Student: How does a small protein hold on to a surface where arginines sit among histidines, tryptophans and exposed backbone? Water already suits those charged and polar groups, so a binder must offer something in exchange. The target is the transposase IS204/IS1001/IS1096/IS1165 helix-turn-helix domain-containing protein from Burkholderiales.

Target sequence: MRHRTASSGVCPSCQHQGLLQRHAIRPCWWRDVPQDGRPQVRRGHIVRWRCPACQQTHSCVPEWALPGKRLTRALDSWVREALRTGQSARAVARGCGVDEKTVRTWGNTS

Starting minibinder, 91 residues: MLSKEKVEEIVKIAVKIYKEDYEEGFLTYEEKLQGMAESADELVKDYGYPKEDVREAARAAKENPSLFEDSATSELFVEVVLNGKYLKELQ

Modelled complex:
């Protein structure tokens, strides 16, 4: 799969407007909604862009993924609903493939 | 031999890109090692640091851990680079 070598946009760090240069493309995985009680992953790419004005890099994730987290938006919704309807943090953690501690604090993650 | 400033530069970039991609609490320890190994490889592949500079920075960081605010994340960098685990570009 080919990715663009430049993209128009606004640098989040310095507000430079113009072409941002492609710095890196990295294959990645995100935790997804369990199937038959088993952890799942969805694969995609992180694209890292460099601002030519400030030299800072910035990551873009697929629209179906939460920025900065290794989980899909669908999984986030699934976990929140499971907890709301009374599933234990332990059961949710087993299904997601994360630590129980992570699930107990899930509502505090942004 | 790398200067202190260069060691700090290399380690700080690795930590920054690691933290940008990986929020704590969502990864097992092995997944943290894998993520940091990807970040260390990116230093060579995409940031253009010589492999030996990255290795030297890891050695220096091991000897002087007080140089870095986030010692836990810096220790991941030291572990993957010096142990060679999960690396692709630095091997």
């Amino acid at each position: 799969m080919r990715h663009r070598t430049a993209s128009s946009g606004v640098c989040p760090s310095c507000q430079h407007q113009g072409l941002l240069q492609r710095h890196a493309i990295r294959p990645c995985w995100w935790r997804d909604v369990p199937q038959d009680g088993r952890p799942q992953v969805r694969r995609g790419h992180i694209v890292r862009w460099r601002c030519p004005a400030c030299q800072q890099t910035h990551s873009c994730v697929p629209e179906w993924a939460l920025p900065g987290k290794r989980l899909t938006r669908a999984l986030d919704s699934w976990v929140r609903e499971a907890l709301r309807t009374g599933q234990s943090a332990r059961a949710v953690a087993r299904g997601c493939g994360v630590d129980e501690k992570t699930v107990r604090t899930w509502g505090n993650t942004s | 031999m790398l200067s202190k400033e260069k060691v700090e530069e290399i380690v700080k970039i690795a930590v920054k890109i690691y933290k940008e991609d990986y929020e704590e609490g969502f990864l097992t320890y092995e997944e943290k090692l894998q993520g940091m190994a990807e970040s260390a490889d990116e230093l060579v592949k995409d940031y253009g640091y010589p492999k030996e500079d990255v290795r030297e920075a890891a050695r220096a960081a091991k000897e002087n851990p007080s140089l870095f605010e986030d010692s836990a994340t810096s220790e991941l960098f030291v572990e993957v680079v010096l142990n060679g685990k999960y690396l692709k570009e630095l091997q």

Tutor: We can examine that exchange through a ranked series of mutants. All the structures and binding effects here come from computation, not measurement. Each mutant is compared with the parent sequence, meaning the best design up to that point.

Student: Binder Glu20, in helix 1, forms a salt bridge with target Arg48 and hydrogen-bonds to the backbone of target Ser59. Does E20D raise, lower or preserve binding?

Tutor: It is predicted to preserve it, and the parent sequence stays. The shorter Asp20 only grazes target Thr57 and Gly68, and binder Ile17 loses contact with Arg48. The contacts don't explain why these losses cost so little.

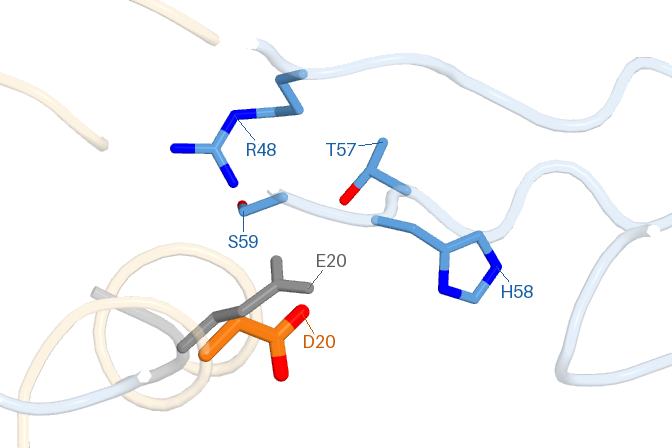
E20D beside target Arg48, Thr57, His58 and Ser59, with the old side chain gray, the new one orange and target residues blue. Throughout, dashed lines are the polar contacts of just the one model drawn; the discussion ignores those that don't recur across predictions.

Student: Glu23, in a binder loop, makes a backbone-to-backbone hydrogen bond with target Gly68. How does E23G alter recognition?

Tutor: Predicted recognition improves, and E23G enters the parent sequence. Gly23 keeps that bond, while the backbone of binder Asp21 gains one to target Arg70. Glycine allows backbone angles that other residues find costly, which may let the loop settle more comfortably.

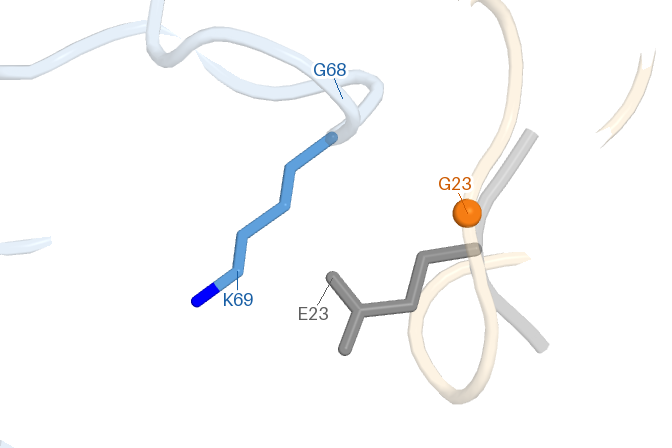
E23G with target Gly68 and Lys69.

Student: The binder's loop residue Phe26 lies against target Lys69, Leu71, Thr102 and Trp106, and its backbone bonds to target Arg31. Does F26W favour or disfavour binding?

Tutor: Neither, by the prediction, so phenylalanine stays. Trp26 keeps all those contacts except Lys69. Elsewhere, binder Glu24 gains a backbone bond to target Gly68, and Asp21 loses its bond to Arg70. The patch seems to accept a larger ring without rewarding it.

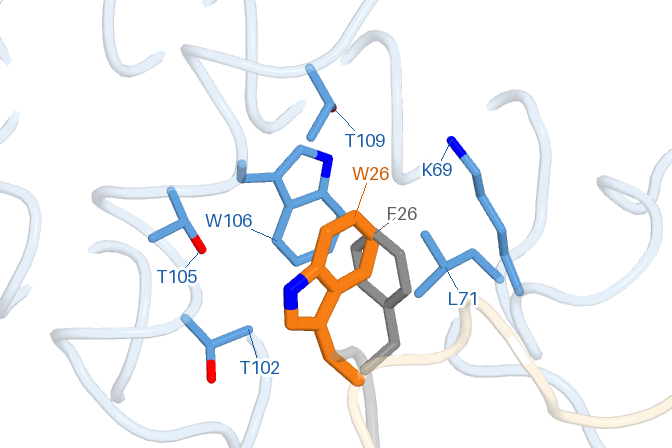
F26W among target Lys69, Leu71, Thr102 and Trp106.

Student: Binder Asp21, in helix 1, pairs with target Arg48, touches Ile46, and hydrogen-bonds to Ser59 and, through its backbone, Arg70. Could D21Y boost binding?

Tutor: No, it is expected to reduce it. Tyr21 rests against target Arg26, Ile46 and Arg48, but the salt bridge and both hydrogen bonds are gone, and binder Lys16 sits near the like-charged Arg48. Ring packing probably cannot replace a negative charge here.

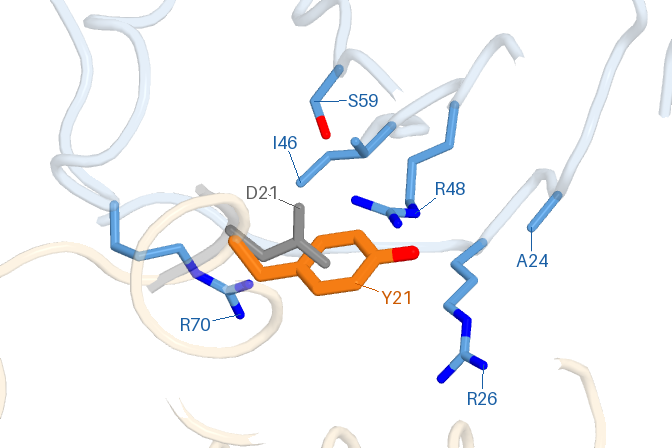
D21Y with target Arg26, Ile46, Arg48, Ser59 and Arg70.

Student: In helix 2, binder Glu31 leans on target Trp29 and forms a salt bridge with target Arg31. Can you help me understand the effect of E31P on recognition?

Tutor: Predicted recognition suffers badly. No reliable bound arrangement emerges, so I cannot describe new contacts. Proline removes the charge and lacks the backbone NH that a helix uses, so it may disturb the helix as well as the interface.

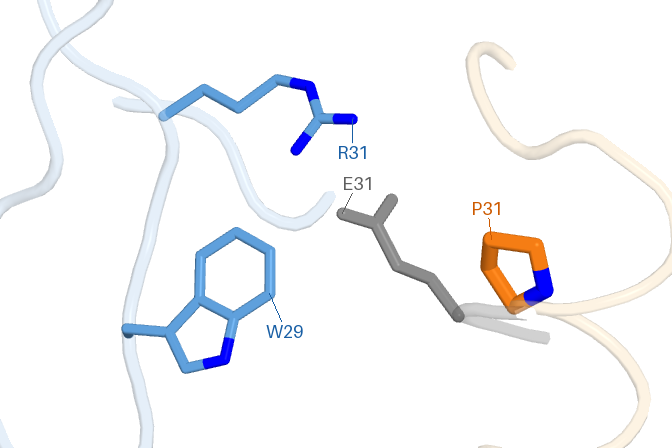
E31P with target Trp29 and Arg31.

Student: Binder Ile17, in helix 1, rests against target Arg48. Will the target be bound less tightly after I17N?

Tutor: No, more tightly in the model, so I17N joins E23G in the parent sequence. Asn17 still touches Arg48 and now hydrogen-bonds to it. The backbone of binder Asp46 gains a bond to target His23, although binder Lys16 and Asp21 lose bonds to target Thr57 and Arg70, respectively. A small amide plausibly suits arginine's polar tip better than a hydrocarbon does.

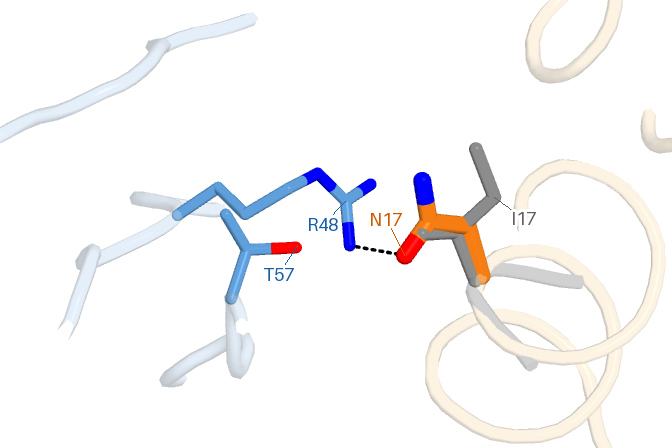
I17N beside target Arg48 and Thr57.

Student: Binder Glu20 now pairs with target Arg48, lies against His58, and hydrogen-bonds to His58 and Ser59, including the serine's backbone. Does E20Y raise, lower or preserve binding?

Tutor: It lowers predicted binding. Tyr20 keeps the bond to Ser59's backbone, touches target Ser59, Cys60 and Pro67, and makes a backbone bond with Gly68. Those contacts apparently fail to repay the lost salt bridge and side-chain hydrogen bonds.

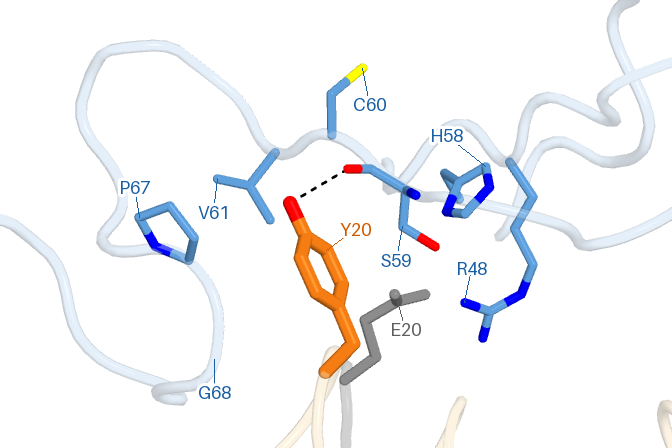
E20Y with target Arg48, His58, Ser59, Cys60, Pro67 and Gly68.

Student: In this parent sequence, binder Asp21 bridges target Arg26 and Arg48, touches Ile46 and bonds to Ser59. How does D21N alter recognition?

Tutor: Computed recognition worsens greatly. Asn21 keeps the Ile46 and Ser59 contacts, but both salt bridges vanish, as does binder Glu20's bridge to Arg48. Because asparagine is nearly the same shape as aspartate, this points strongly to charge.

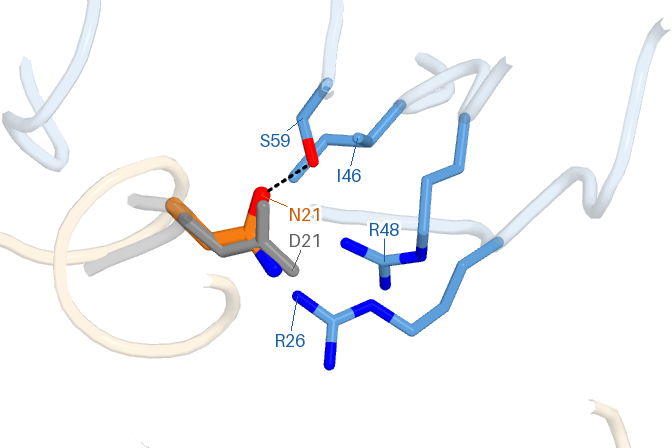
D21N among target Arg26, Ile46, Arg48 and Ser59.

Student: Binder Asn17 both touches target Arg48 and hydrogen-bonds to it. Does N17Y favour or disfavour binding?

Tutor: It strongly disfavours binding in the prediction. Tyr17 touches Arg48 without the hydrogen bond. Binder Glu20 loses its bond to target Ser59's backbone, and binder Asp46 its bond to target His23. Isoleucine also lacked the Arg48 bond, so the ring's bulk may add to the harm by displacing neighbours.

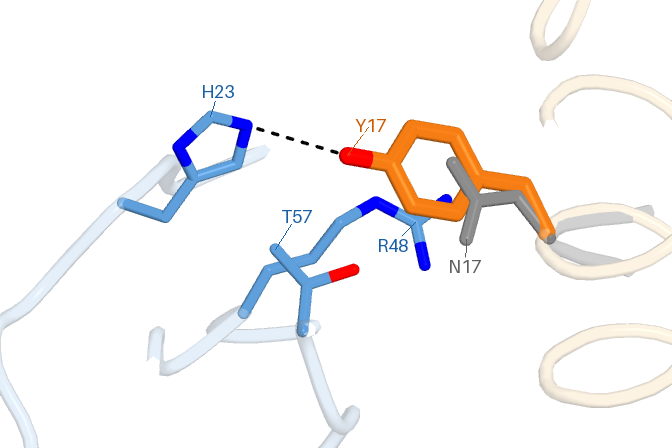
N17Y with target His23, Arg48 and Thr57.

Student: Could E20N boost binding, given binder Glu20's contacts with target Arg48, His58 and Ser59?

Tutor: No, modelled binding falls. Asn20 gives up all three partners and makes only a backbone bond with target Gly68. It is neutral and probably too short to reach them.

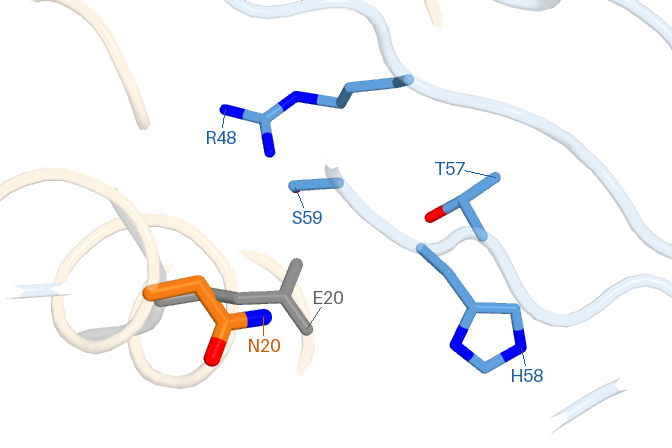
E20N beside target Arg48, Thr57, His58 and Ser59.

Student: Glutamine matches the length with which binder Glu20 reaches those three residues. What does E20Q do to recognition?

Tutor: Recognition is predicted to suffer. Gln20 touches target His58 and hydrogen-bonds to Arg48, Ser59 and the backbones of Thr57 and Gly68, but it cannot form the salt bridge. Binder Asp46 also loses its bond to target His23. Even plentiful neutral hydrogen bonds seem a poor exchange for the charge.

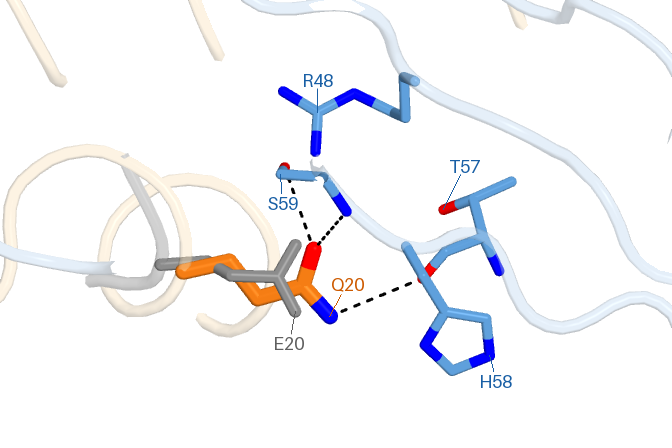
E20Q with target Arg48, Thr57, His58 and Ser59.

Student: Binder Tyr22, at the end of helix 1, bonds to target Arg26 and lies against Arg70. Will the target be held less tightly after Y22A?

Tutor: No, about equally tightly in the model, and tyrosine stays. Ala22 still touches Arg70, which gains a salt bridge from binder Glu38. Meanwhile, binder Asn17 and Glu20 lose their polar links to target Arg48, and Asp21 its bond to Ser59. The ring appears dispensable, though the contacts don't fully explain the even result.

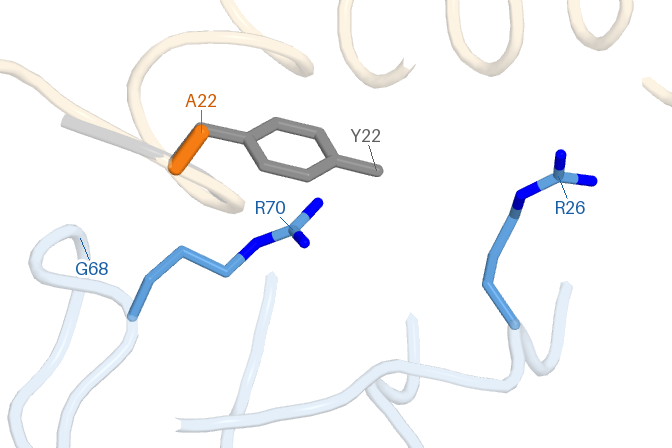
Y22A with target Arg26, Gly68 and Arg70.

Student: With binder Tyr22 still touching target Arg26 and Arg70, does Y22W raise, lower or preserve binding?

Tutor: It preserves computed binding and is not carried forward. Trp22 contacts target Trp29 and Arg70 but drops the Arg26 bond. Taken with alanine, this suggests that size alone matters little here.

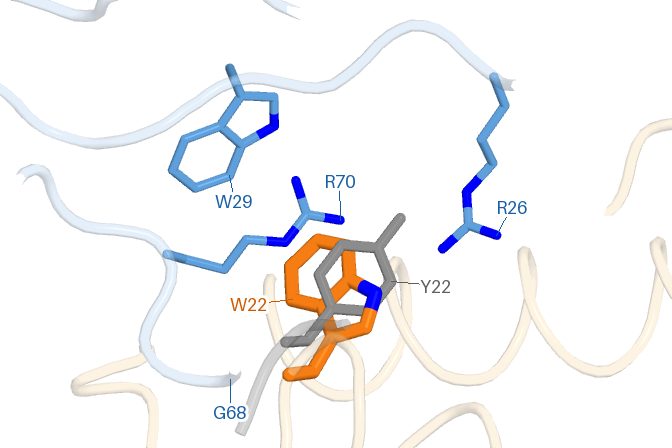
Y22W among target Arg26, Trp29, Gly68 and Arg70.

Student: Could E31Y boost binding where binder Glu31 meets target Trp29 and Arg31?

Tutor: No, it is expected to weaken it. Tyr31 finds no lasting partner. Binder Phe26 loses its hold on target Arg31 and Leu71, and binder Glu20 its bridge to Arg48. Both tyrosine and proline remove the acid, which may help position Arg31 for the neighbouring binder loop.

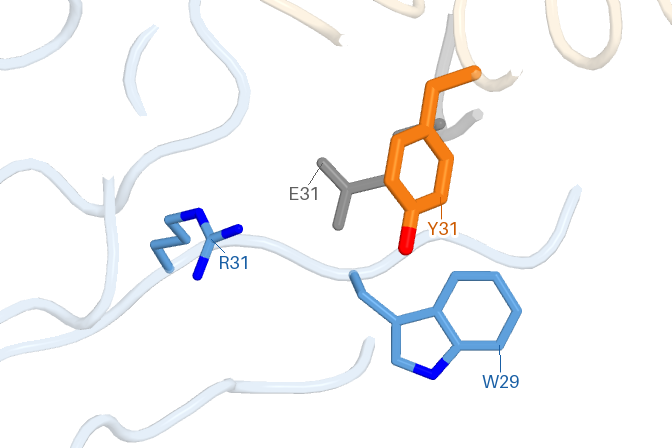
E31Y beside target Trp29 and Arg31.

Student: The parent sequence now carries Gly23 and Asn17, with Glu20 engaging target Arg48, His58 and Ser59. How should I understand the effect of E20D on recognition in this setting?

Tutor: Here predicted recognition suffers. Asp20 makes only a backbone bond with target Gly68, and binder Asp46 loses its bond to target His23. The same mutation is neutral in the starting design, perhaps because Glu20 has fewer interactions to lose there. A mutation's effect depends on the sequence around it.

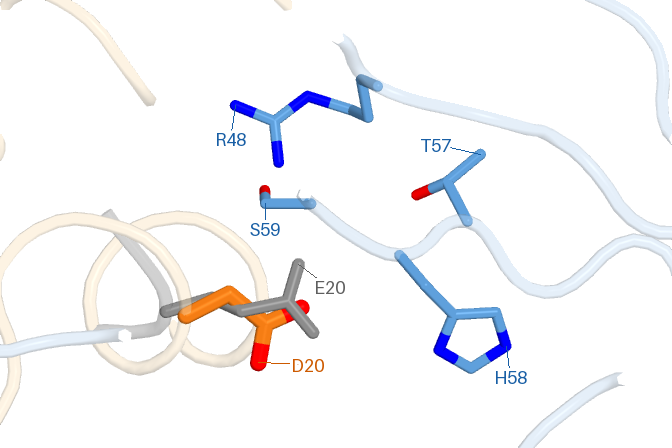
E20D with target Arg48, Thr57, His58 and Ser59.

Student: Will binding be looser after Y22N replaces the binder tyrosine that bonds to target Arg26 and leans on Arg70?

Tutor: No, it is predicted to be tighter, and Y22N enters the parent sequence. Asn22 lets go of Arg26, and both touches and hydrogen-bonds to Arg70. Alanine and tryptophan touch Arg70 without that bond, so a well-placed amide is the likely advantage.

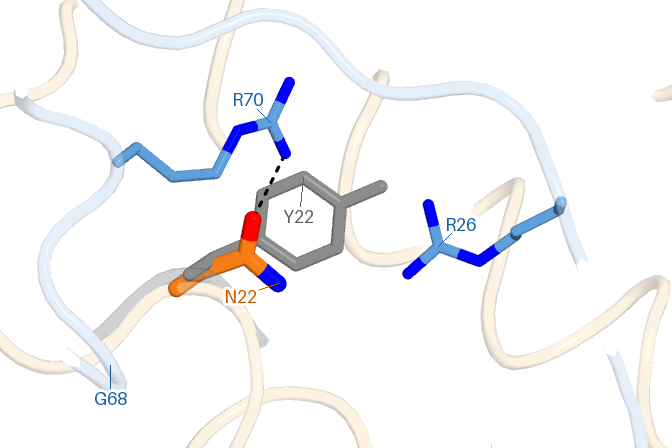
Y22N beside target Arg26, Gly68 and Arg70.

Student: Binder Phe26 now sits against target Leu71, Thr102 and Trp106, with its backbone bonded to Arg31. Does F26W raise, lower or preserve binding in this parent sequence?

Tutor: It again preserves modelled binding, so Phe26 remains. Trp26 keeps those contacts and adds target Thr105, while binder Tyr47 loses its packing against target Thr57. The extra surface seems to bring no net benefit.

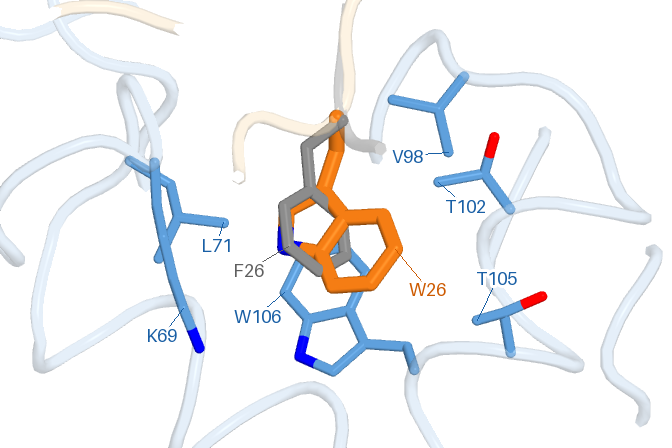
F26W with target Leu71, Thr102, Thr105 and Trp106.

Student: How does F26L alter recognition, with the binder's ring removed from that same patch of target Leu71, Thr102 and Trp106?

Tutor: Predicted recognition is essentially unchanged, and the parent sequence stands. Leu26 loses Leu71 but keeps Thr102, Trp106 and the backbone bond to target Arg31. A sizeable hydrophobic side chain appears sufficient, aromatic or not.

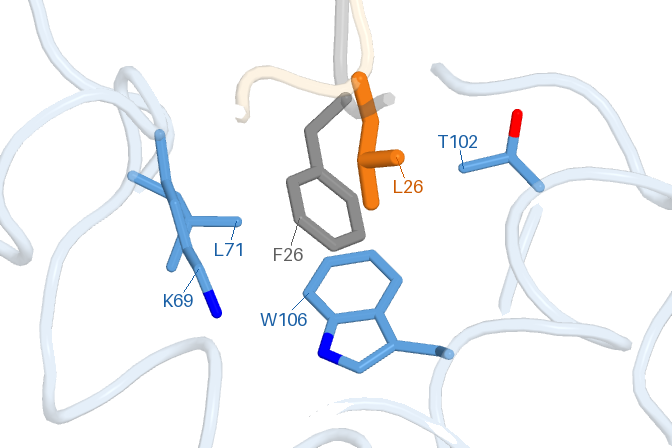
F26L among target Lys69, Leu71, Thr102 and Trp106.

Student: Which design ranks highest overall?

Tutor: The one carrying I17N, Y22N and E23G. It is predicted to bind far better than the starting design, and its interface is modelled with confidence.

Its sequence: MLSKEKVEEIVKIAVKNYKEDNGEGFLTYEEKLQGMAESADELVKDYGYPKEDVREAARAAKENPSLFEDSATSELFVEVVLNGKYLKELQ

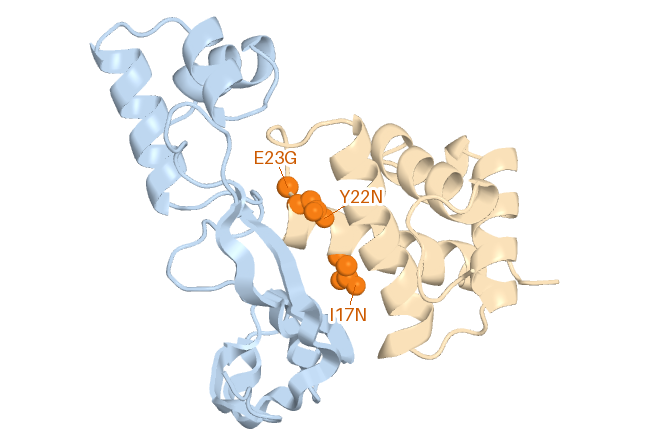
The whole final complex, with the target pale blue, the binder pale orange and the side chains that differ from the start as orange spheres.

Student: So what does this target want from a binder?

Tutor: The predictions favour acids facing its arginines. Binder Asp21 pairs with target Arg26 and Arg48, Glu20 reaches target Arg48 and Ser59, and Glu31 meets target Arg31 and Trp29. Binder Glu38 and Glu42 add salt bridges, and Asp46 and Tyr47 cover target His23, though no mutant tests those positions.

Around the acids, the predictions favour small amides at binder positions 17 and 22, hydrogen-bonded to target Arg48 and Arg70, and glycine at 23, where the backbone makes the contact. At 26, phenylalanine, tryptophan and leucine serve about equally as hydrophobic partners for target Thr102 and Trp106.

They argue against removing the charge at 20, 21 or 31, shortening Glu20 once its wider network is in place, putting tyrosine at 17, or placing proline at 31 in helix 2. In these models, an amide helps where it gives an uncharged position a hydrogen bond to arginine, and hurts where it replaces a salt bridge.